# Fitting a nanobody to a PrcB family protein

How does one binder complement a surface that is greasy in some places and charged in others? This site on a protease complex subunit PrcB family protein from Bacillales sets proline-rich loops beside strands and charged helices. Burying nonpolar atoms is generally favorable, but each polar group pulled out of water needs a new partner.

Target sequence: MKGKSILAVALTLQVLAAYPVQAAVTSTPQTTTNAILVNGEQSSLAKAPILVQQRTYVTAEDASRILGGTWKQDATNGEMKLAKGTLTFQLVTGKVALNGKWLLDGQGAIVRDKQVYVPLRWMAEQAGHQITWNAEKKAVEIVMAGEESAFTLVDADKLTEQERTFIESVKEQQGIHKQGDLYVIARGSSPNPGYGLQVTKVEQSLEQLFVYVKQTQPDPGKMYPQVISYPYLTAKVKLPPYTTISFLDAETKKPLFPTEGNGSR

Starting nanobody (VHH): EVQLVESGGGVVQPGGSLRLSCAASGSTSIERINAWYRQAPGKQRELVALITSDGRINSADSVKGRFTISRVNAKDTVYLQMNSLRPEDTALYYCYMLLRRYNEYHEYWGQGTLVTVSS

Predicted complex (target, then binder):
Amino acid sequence: MKGKSILAVALTLQVLAAYPVQAAVTSTPQTTTNAILVNGEQSSLAKAPILVQQRTYVTAEDASRILGGTWKQDATNGEMKLAKGTLTFQLVTGKVALNGKWLLDGQGAIVRDKQVYVPLRWMAEQAGHQITWNAEKKAVEIVMAGEESAFTLVDADKLTEQERTFIESVKEQQGIHKQGDLYVIARGSSPNPGYGLQVTKVEQSLEQLFVYVKQTQPDPGKMYPQVISYPYLTAKVKLPPYTTISFLDAETKKPLFPTEGNGSR
Amino acid sequence: EVQLVESGGGVVQPGGSLRLSCAASGSTSIERINAWYRQAPGKQRELVALITSDGRINSADSVKGRFTISRVNAKDTVYLQMNSLRPEDTALYYCYMLLRRYNEYHEYWGQGTLVTVSS
């Protein structure tokens, strides 16, 4: 498979520059003004998407930005490197390979107006993302799959008895508590069970992992039992080398708990 | 799926006693608040009694000294012992649970069991 690129190198450049993009069209494509949202944010596209057989196609360059990959091509093949694998599109035949294995049911690229268009939904699904249609917004919505994270929320009932005993020993004390790779983010005493915590974002910048946490308030439309509660979150944390972790208030961007000991305690 | 099933309701004379039971299925969390609520005809649903995971109890003033909530964790069962019943205790009694799942609290309601106090 990789040997085919050698035969086409010189011919490839001249074919792409000189020839109309007619061979891959199997139906009458229509441009669309439908939006593409990634994690709720509208994507900026260099070219309008096209619809082919009710499938949304975008240029390969636009797809690489949308999906967080890189695109390169010659006259016969295009290659999209994604986090989950590399897709190879044969531009003339419409065949597609994943990690060097040709797919019988894959969706190929279309060459039109000297542009390579790729099937956005199929590619997002191969990358492990969720994709849906939002009729109210007239938009294709993509929710990017989480990468394997250094920070993973876990339910307390999936933890060991020793880990649950640790939670009980610390949950009343506001702060960040650690035992091994288990972190307990404890809000401390709250007037009723309607108070909570929500991780809104986890990001790494340089050698720091930032965990943004919102201290949530009771839903005003609900009545809660008037008993003291101790809201907390539990997470497993596996930091990359030389990386520290910081917990920040999602609204103020300052330390989540403004006392000494906030952090890796 | 968490489900709550009440039992023990019925007709009783004033001054009598009943014991309501609530069995939970599908629950695996150790963090929960169990409660009984009631709704009399034409009235809003009101808290009768609650018990927290650590055993703290709170009861409505109208039932203090007469009603006792308890829980047997090994059976995932919550009880309401109702003594010295009065006609104004006539209501549909609901089992309630506030359960911590996926780092959030979720509420669950039973279907209700009718208690009628009449001569």
């Amino acid at each position: 498979m990789k040997g085919k690129s050698i035969l086409a190198v010189a011919l490839t450049l001249q074919v792409l520059a000189a020839y109309p993009v007619q061979a891959a069209v199997t139906s009458t494509p229509q441009t669309t003004t439908n939006a593409i949202l990634v994690n709720g944010e509208q994507s900026s596209l260099a070219k309008a998407p096209i619809l082919v057989q009710q499938r949304t196609y975008v240029t390969a360059e636009d797809a690489s930005r949308i999906l967080g990959g890189t695109w390169k091509q010659d006259a016969t093949n295009g290659e999209m490197k994604l986090a989950k694998g590399t897709l190879t599109f044969q531009l003339v035949t419409g065949k597609v390979a994943l990690n060097g294995k040709w797919l019988l049911d894959g969706q190929g690229a279309i060459v039109r107006d000297k542009q390579v268009y790729v099937p956005l939904r199929w590619m997002a699904e191969q990358a492990g993302h969720q994709i849906t249609w939002n009729a109210e917004k007239k938009a294709v919505e993509i929710v990017m799959a989480g990468e394997e994270s250094a920070f993973t929320l876990v339910d307390a009932d999936k933890l060991t008895e020793q880990e649950r005993t640790f939670i009980e020993s610390v949950k009343e004390q506001q702060g960040i508590h650690k035992q091994g790779d288990l972190y307990v983010i404890a809000r401390g005493s709250s007037p009723n069970p309607g108070y909570g915590l929500q991780v809104t974002k986890v990001e790494q910048s340089l050698e720091q992992l930032f965990v943004y946490v919102k201290q949530t308030q009771p839903d005003p439309g609900k009545m809660y039992p008037q008993v003291i509660s101790y809201p907390y979150l539990t997470a497993k944390v596996k930091l990359p080398p030389y990386t520290t972790i910081s917990f920040l208030d999602a609204e103020t961007k300052k330390p989540l708990f403004p006392t000494e000991g906030n952090g890796s305690r | 799926e968490v489900q709550l099933v009440e039992s023990g309701g019925g007709v009783v004379q004033p001054g009598g006693s009943l014991r309501l039971s609530c069995a939970a299925s599908g629950s695996t969390s150790i963090e929960r608040i169990n409660a009984w609520y009631r709704q009399a005809p034409g009235k809003q649903r009101e808290l009768v009694a609650l018990i927290t995971s650590d055993g703290r109890i709170n009861s409505a003033d109208s039932v203090k000294g007469r009603f006792t909530i308890s829980r047997v964790n090994a059976k995932d069962t919550v009880y309401l012992q109702m003594n010295s019943l009065r006609p104004e205790d006539t209501a549909l009694y609901y089992c309630y649970m506030l359960l911590r799942r996926y780092n959030e609290y979720h509420e669950y309601w039973g279907q209700g069991t009718l208690v009628t106090v009449s001569s």

All structures and binding effects here are computed, not measured. Numbering runs sequentially along each chain rather than by an antibody scheme. Each trial makes swaps in the parent, the best binder so far.

## Trial 1: R32Y + E107Q

Neither R32 in the binder's CDR1 loop nor E107 in CDR3 has a steady target contact. Can replacing them matter?

Result: The pair outperforms the starting design in silico and is kept. The pose shifts, and Q107 meets target K222 and hydrogen-bonds to the M223 backbone. Binder Y37 and R45 also reach M223, and binder N103 bonds to the target's V154 backbone, while binder T52 leaves target V227. Y32 still has no steady partner, so Q107 is the likelier contributor, though neither swap is tested alone.

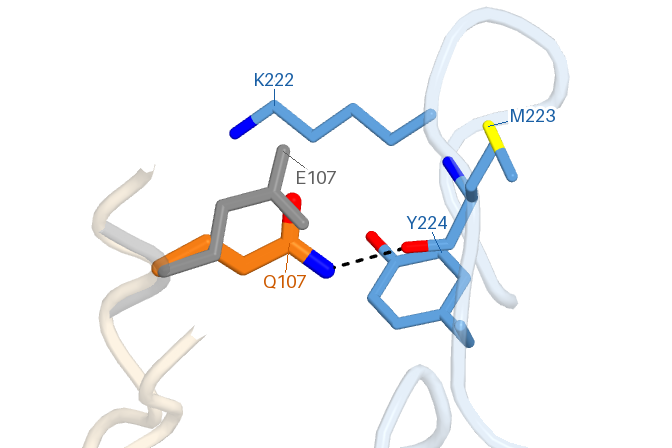
E107Q near target K222, M223 and Y224, with the old binder laid onto the new pose (old side chain gray, new orange, target residues blue). The close-ups each come from a single predicted structure, whose polar contacts are dashed; a bond that most other predictions lack is treated as absent in the text.

## Trial 2: N58K

N58 in CDR2 only grazes target Q226. What does a longer, positive side chain do here?

Result: The swap is predicted to boost binding and joins the parent. K58 hydrogen-bonds to the Q226 backbone, probably because lysine spans a gap that asparagine cannot.

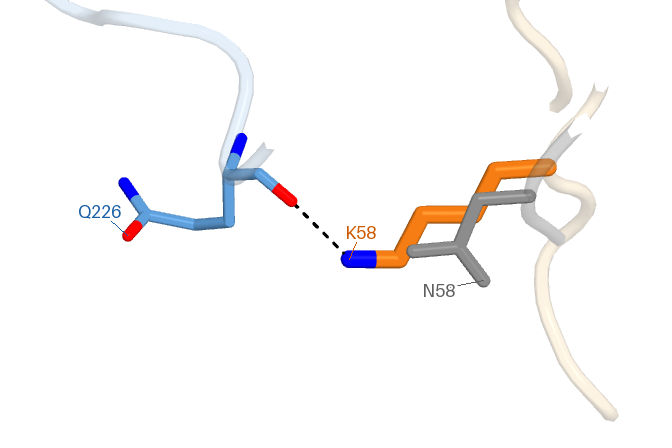
N58K beside target Q226.

## Trial 3: L98I + R100K + N103E

In CDR3, L98 rests on target P193, and R100 lies against target Y232 and bonds to its backbone. N103 touches target L233 and bonds to the V154 and T234 backbones. How do two conservative swaps and a new acid fare?

Result: They underperform in silico and are dropped. I98 adds contact with target Y224, but K100 loses the backbone bond, and E103 trades its old partners for target Q198 and V199. The lost hydrogen bonds may explain the cost, though no single swap can be blamed.

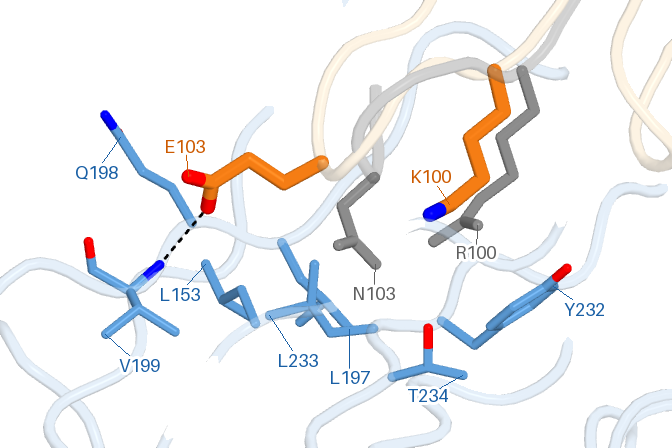
N103E and R100K among target Q198, V199, Y232, L233 and T234.

## Trial 4: N103E

What happens if only N103 changes, given its bonds to the target's V154 and T234 backbones?

Result: This is predicted to diminish binding, so the parent stands. E103 still touches target L233 but loses those bonds. An amide both donates and accepts hydrogen bonds, whereas a carboxylate only accepts, which plausibly suits this stretch of backbone less well.

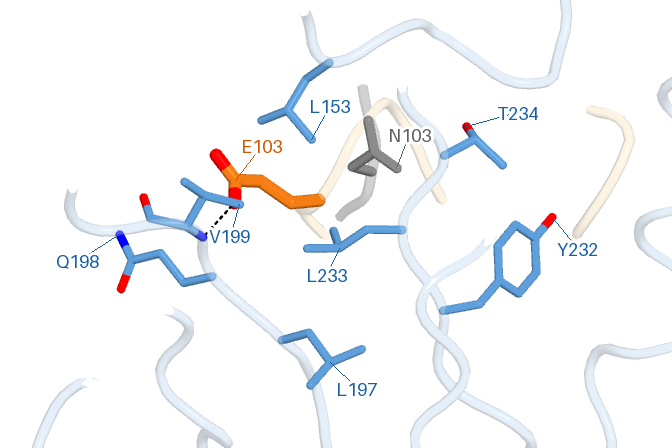
N103E with target L153, L233 and T234.

## Trial 5: S29P + L50V + Y105W

These binder residues make only glancing contacts: S29 with target D157, L50 with target P225, and Y105 with target P193, Y195 and Y230. What comes of reshaping them together?

Result: The combination outperforms the parent in silico and replaces it. In a shifted pose, V50 sits against target P225 and V227, and W105 against P193, while P29 still skims D157. Binder L47 reaches P225, and binder Y96 bonds to the target's M223 backbone. A closer nonpolar fit to the loops may be responsible, but the credit cannot be divided.

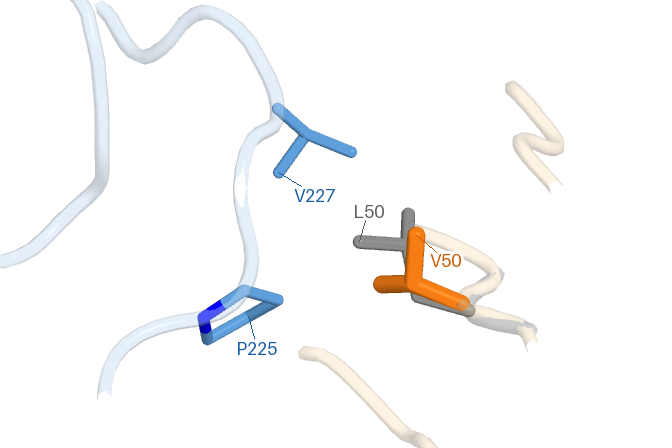
L50V near target P225 and V227, with the old binder laid onto the new pose.

## Trial 6: P29S + L98I + N103E

Binder P29 skims target D157, and L98 contacts target P193 and P225. N103 touches target L233 and bonds to the V154 backbone. What if serine returns alongside two CDR3 swaps?

Result: The set underperforms in silico and is discarded. The pose moves, S29 stays marginal, I98 exchanges target P225 for Y224, and E103 leaves its old partners for Q198. N103E is a reasonable suspect, given trial 4, but the others may contribute.

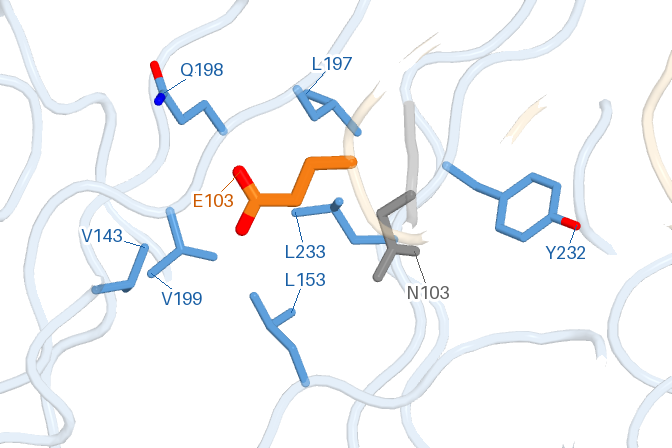
N103E with target L153, Q198, V199 and L233.

## Trial 7: I30L + I33L + Y96F

Binder I30 touches target D157 and R164, and I33 touches target P193. Y96 lies against target P225 and bonds to the M223 backbone. Does the interface notice altered branching and a missing hydroxyl?

Result: These swaps are predicted to diminish binding and are not kept. With the pose shifted, L30 still bonds to D157 through its backbone but no longer nestles against it. L33 adds P225, binder W105 leaves P193, and F96 cannot bond to M223. That missing bond is one plausible cause among several.

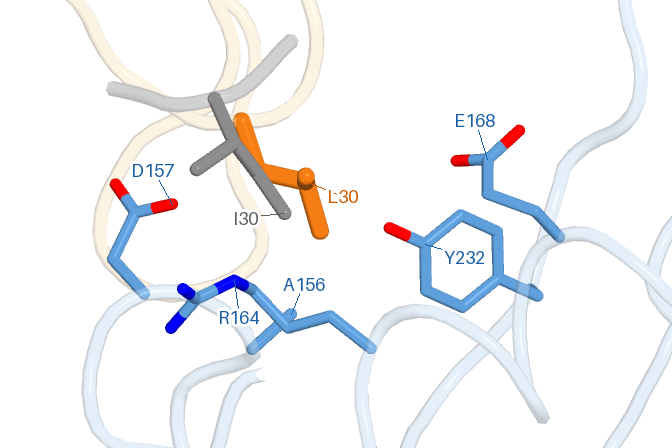
I30L near target D157, R164 and E168.

## Trial 8: R100Y + N103L + Y108S

Binder R100 engages the side chain and backbone of target Y232, N103 engages target V154 and L233, and Y108 has no steady partner. How does redistributing polarity across CDR3 play out?

Result: The variant underperforms in silico, leaving the parent in place. In the altered pose, Y100 keeps only the backbone bond to Y232. L103 moves to target L153 and D155, and its side chain cannot hydrogen-bond. Losses at either position could account for the outcome.

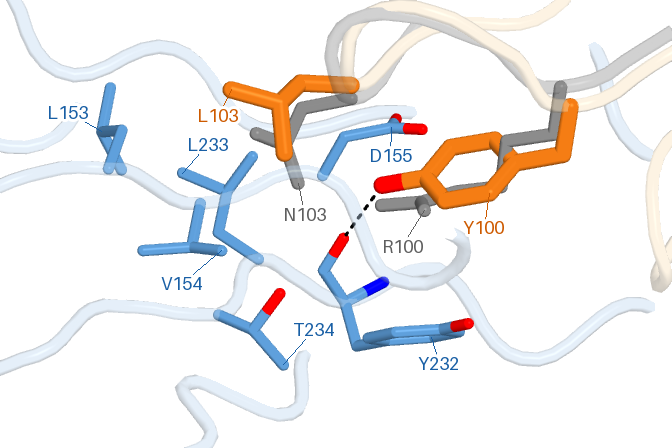
N103L and R100Y among target L153, V154, D155 and Y232.

## Trial 9: N103E

The parent has changed since trial 4, though N103 still touches target L233 and bonds to the V154 backbone. How does glutamate fare in this setting?

Result: Again it is predicted to diminish binding, and asparagine stays. The pose shifts, and E103 bonds to the target's V199 backbone instead. Binder E31 and Y102 lose their bonds to target Y232 and D155, respectively, suggesting that accommodating glutamate disturbs other contacts.

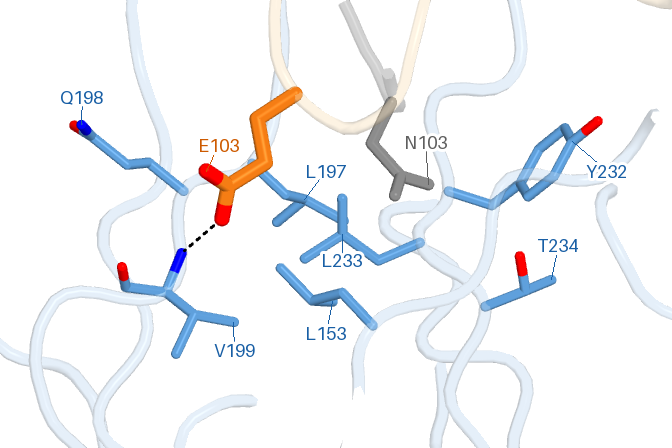
N103E beside target Q198, V199 and L233.

## Trial 10: Y102L

Binder Y102 bonds to target D155 through its own backbone. Does its ring matter?

Result: Predicted binding is essentially unchanged, and the parent is retained. L102 keeps that bond, as expected for a main-chain contact, and leans on D155. As the pose adjusts, binder N103 gains a bond to target T234 while binder W105 leaves target P193, so gains and losses may cancel.

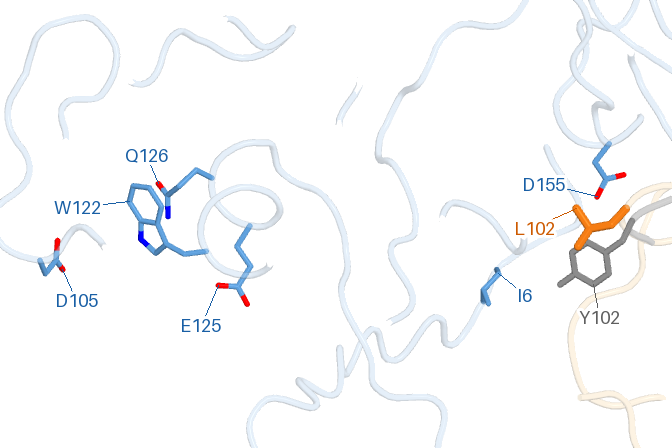
Y102L with target E125, Q126 and D155.

## Trial 11: V50W

V50 in CDR2 sits against target P225 and V227. What happens when a small side chain becomes the largest?

Result: Tryptophan outperforms valine in silico and is carried forward. W50 touches the same residues in a shifted pose. Binder I33 gains target V227 and binder N103 bonds to target T234, although K58 loses its bond to target Q226. The broad indole probably covers this nonpolar patch more fully.

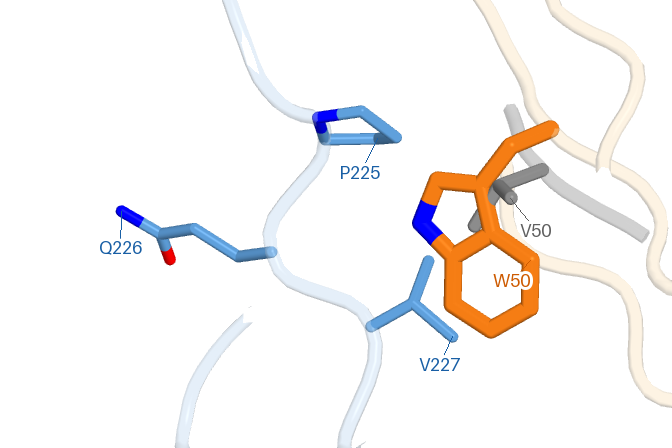
V50W beside target P225, Q226 and V227.

## Trial 12: R100K + R101H + Y102I

Binder R100 holds target Y232, and R101 forms a salt bridge with target D105. In this parent, Y102 contacts target E125 and D155 and bonds to Q126 and D155. What follows from rewriting this stretch?

Result: The variant underperforms by a wide margin in silico and is dropped. K100 keeps the Y232 contacts, but H101 has no steady partner, I102 loses the hydrogen bonds, and binder N103 releases target T234. The likeliest reading is that a polar network has come apart.

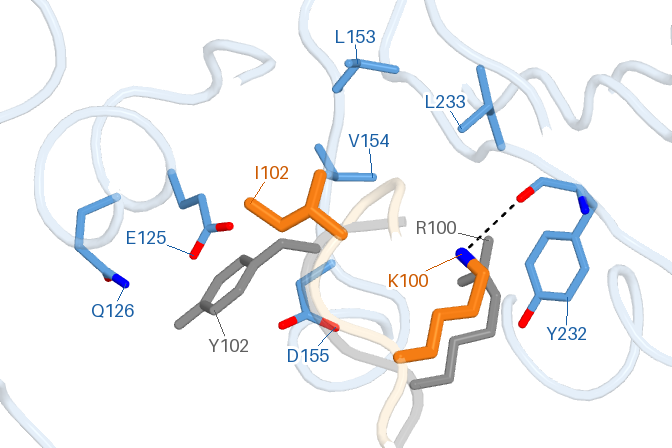
Y102I and R100K among target E125, Q126, D155 and Y232.

## Trial 13: E31I + R100K + R101K

Binder E31 pairs with target K171 and bonds to Y232, but sits near the like-charged E168. Binder R100 and R101 engage target Y232 and D105. What is the net effect of removing the acid and turning both arginines into lysines?

Result: The swaps are predicted to diminish binding sharply, and none is kept. I31 has no steady contact, and K101 loses the salt bridge despite its charge, while K100 still holds Y232. Binder I30 and Y96 also lose hydrogen bonds. The broken ion pairs probably outweigh any relief from repulsion, though no swap is isolated.

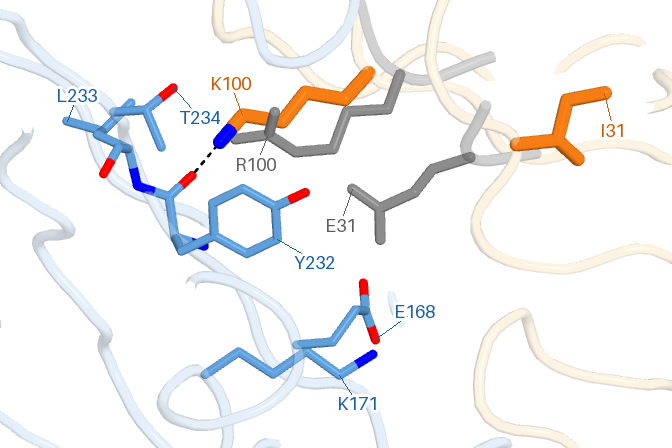
R100K and E31I near target E168, K171 and Y232.

## Trial 14: R100Q

Binder R100 lies against target Y232 and bonds to its backbone. Can a neutral amide do the same job?

Result: Glutamine underperforms heavily in silico, so arginine remains. The backbone bond survives, but the close fit against Y232 goes, and neighboring CDR3 contacts rearrange. Arginine's flat, positive end may be especially suited to an aromatic partner.

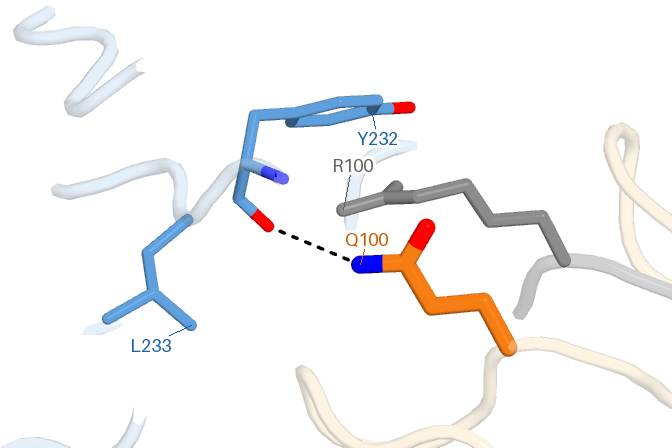
R100Q with target Y232 and L233.

## Trial 15: R56I

R56 in CDR2 bonds to the backbone of target I228. How does a nonpolar side chain fare beside this nonpolar residue?

Result: The swap is predicted to diminish binding greatly and is discarded. I56 makes no steady contact. This position seems to depend on reach and hydrogen-bond donation, and isoleucine's side chain offers neither.

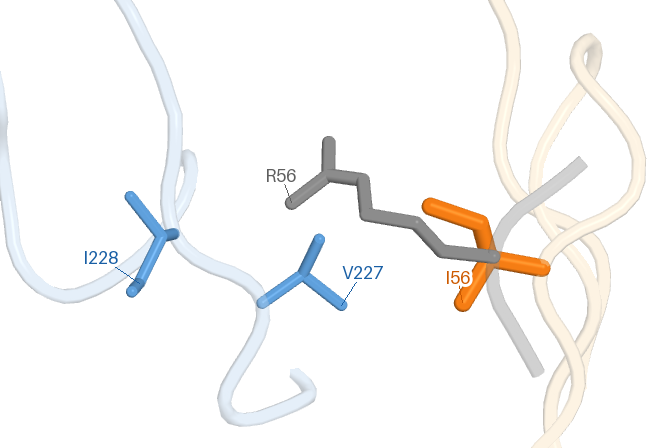
R56I near target V227 and I228.

## What this target wants

The best design comes from trial 11 and carries S29P + R32Y + L50W + N58K + Y105W + E107Q. It far outperforms the start in silico, with a confidently predicted interface.

Final sequence: EVQLVESGGGVVQPGGSLRLSCAASGSTPIEYINAWYRQAPGKQRELVAWITSDGRIKSADSVKGRFTISRVNAKDTVYLQMNSLRPEDTALYYCYMLLRRYNEWHQYWGQGTLVTVSS

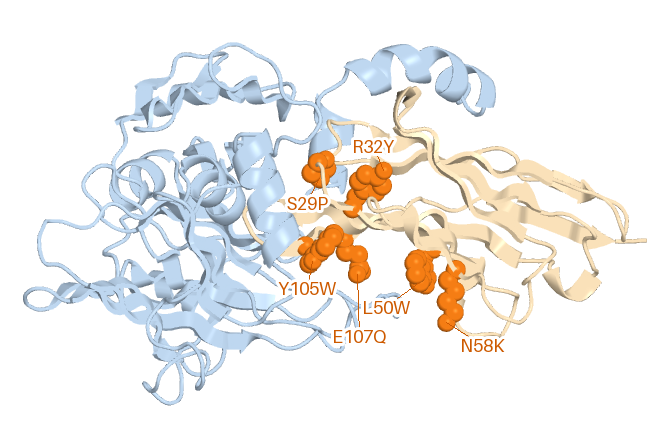
The final complex, with the target pale blue, the binder pale orange and side chains that differ from the start as orange spheres.

The predictions favor broad nonpolar cover for target P193, M223, P225 and V227. Binder I33, Y37, L47, W50, L98, W105 and W109 help supply it, and tryptophan at position 50 has the most direct support.

They also favor side chains that can donate hydrogen bonds to the target's backbone. Single swaps support the long R56, the amide of N103, and R100, which also lies against target Y232. Y96 and Q107 fit the same pattern, but their evidence comes from combined swaps, as does that for the salt bridges of binder E31 and R101.

The predictions argue against glutamate at 103, glutamine at 100 and isoleucine at 56, and against combinations that break those salt bridges. Even conservative swaps deserve caution, because a similar size or charge need not preserve a contact.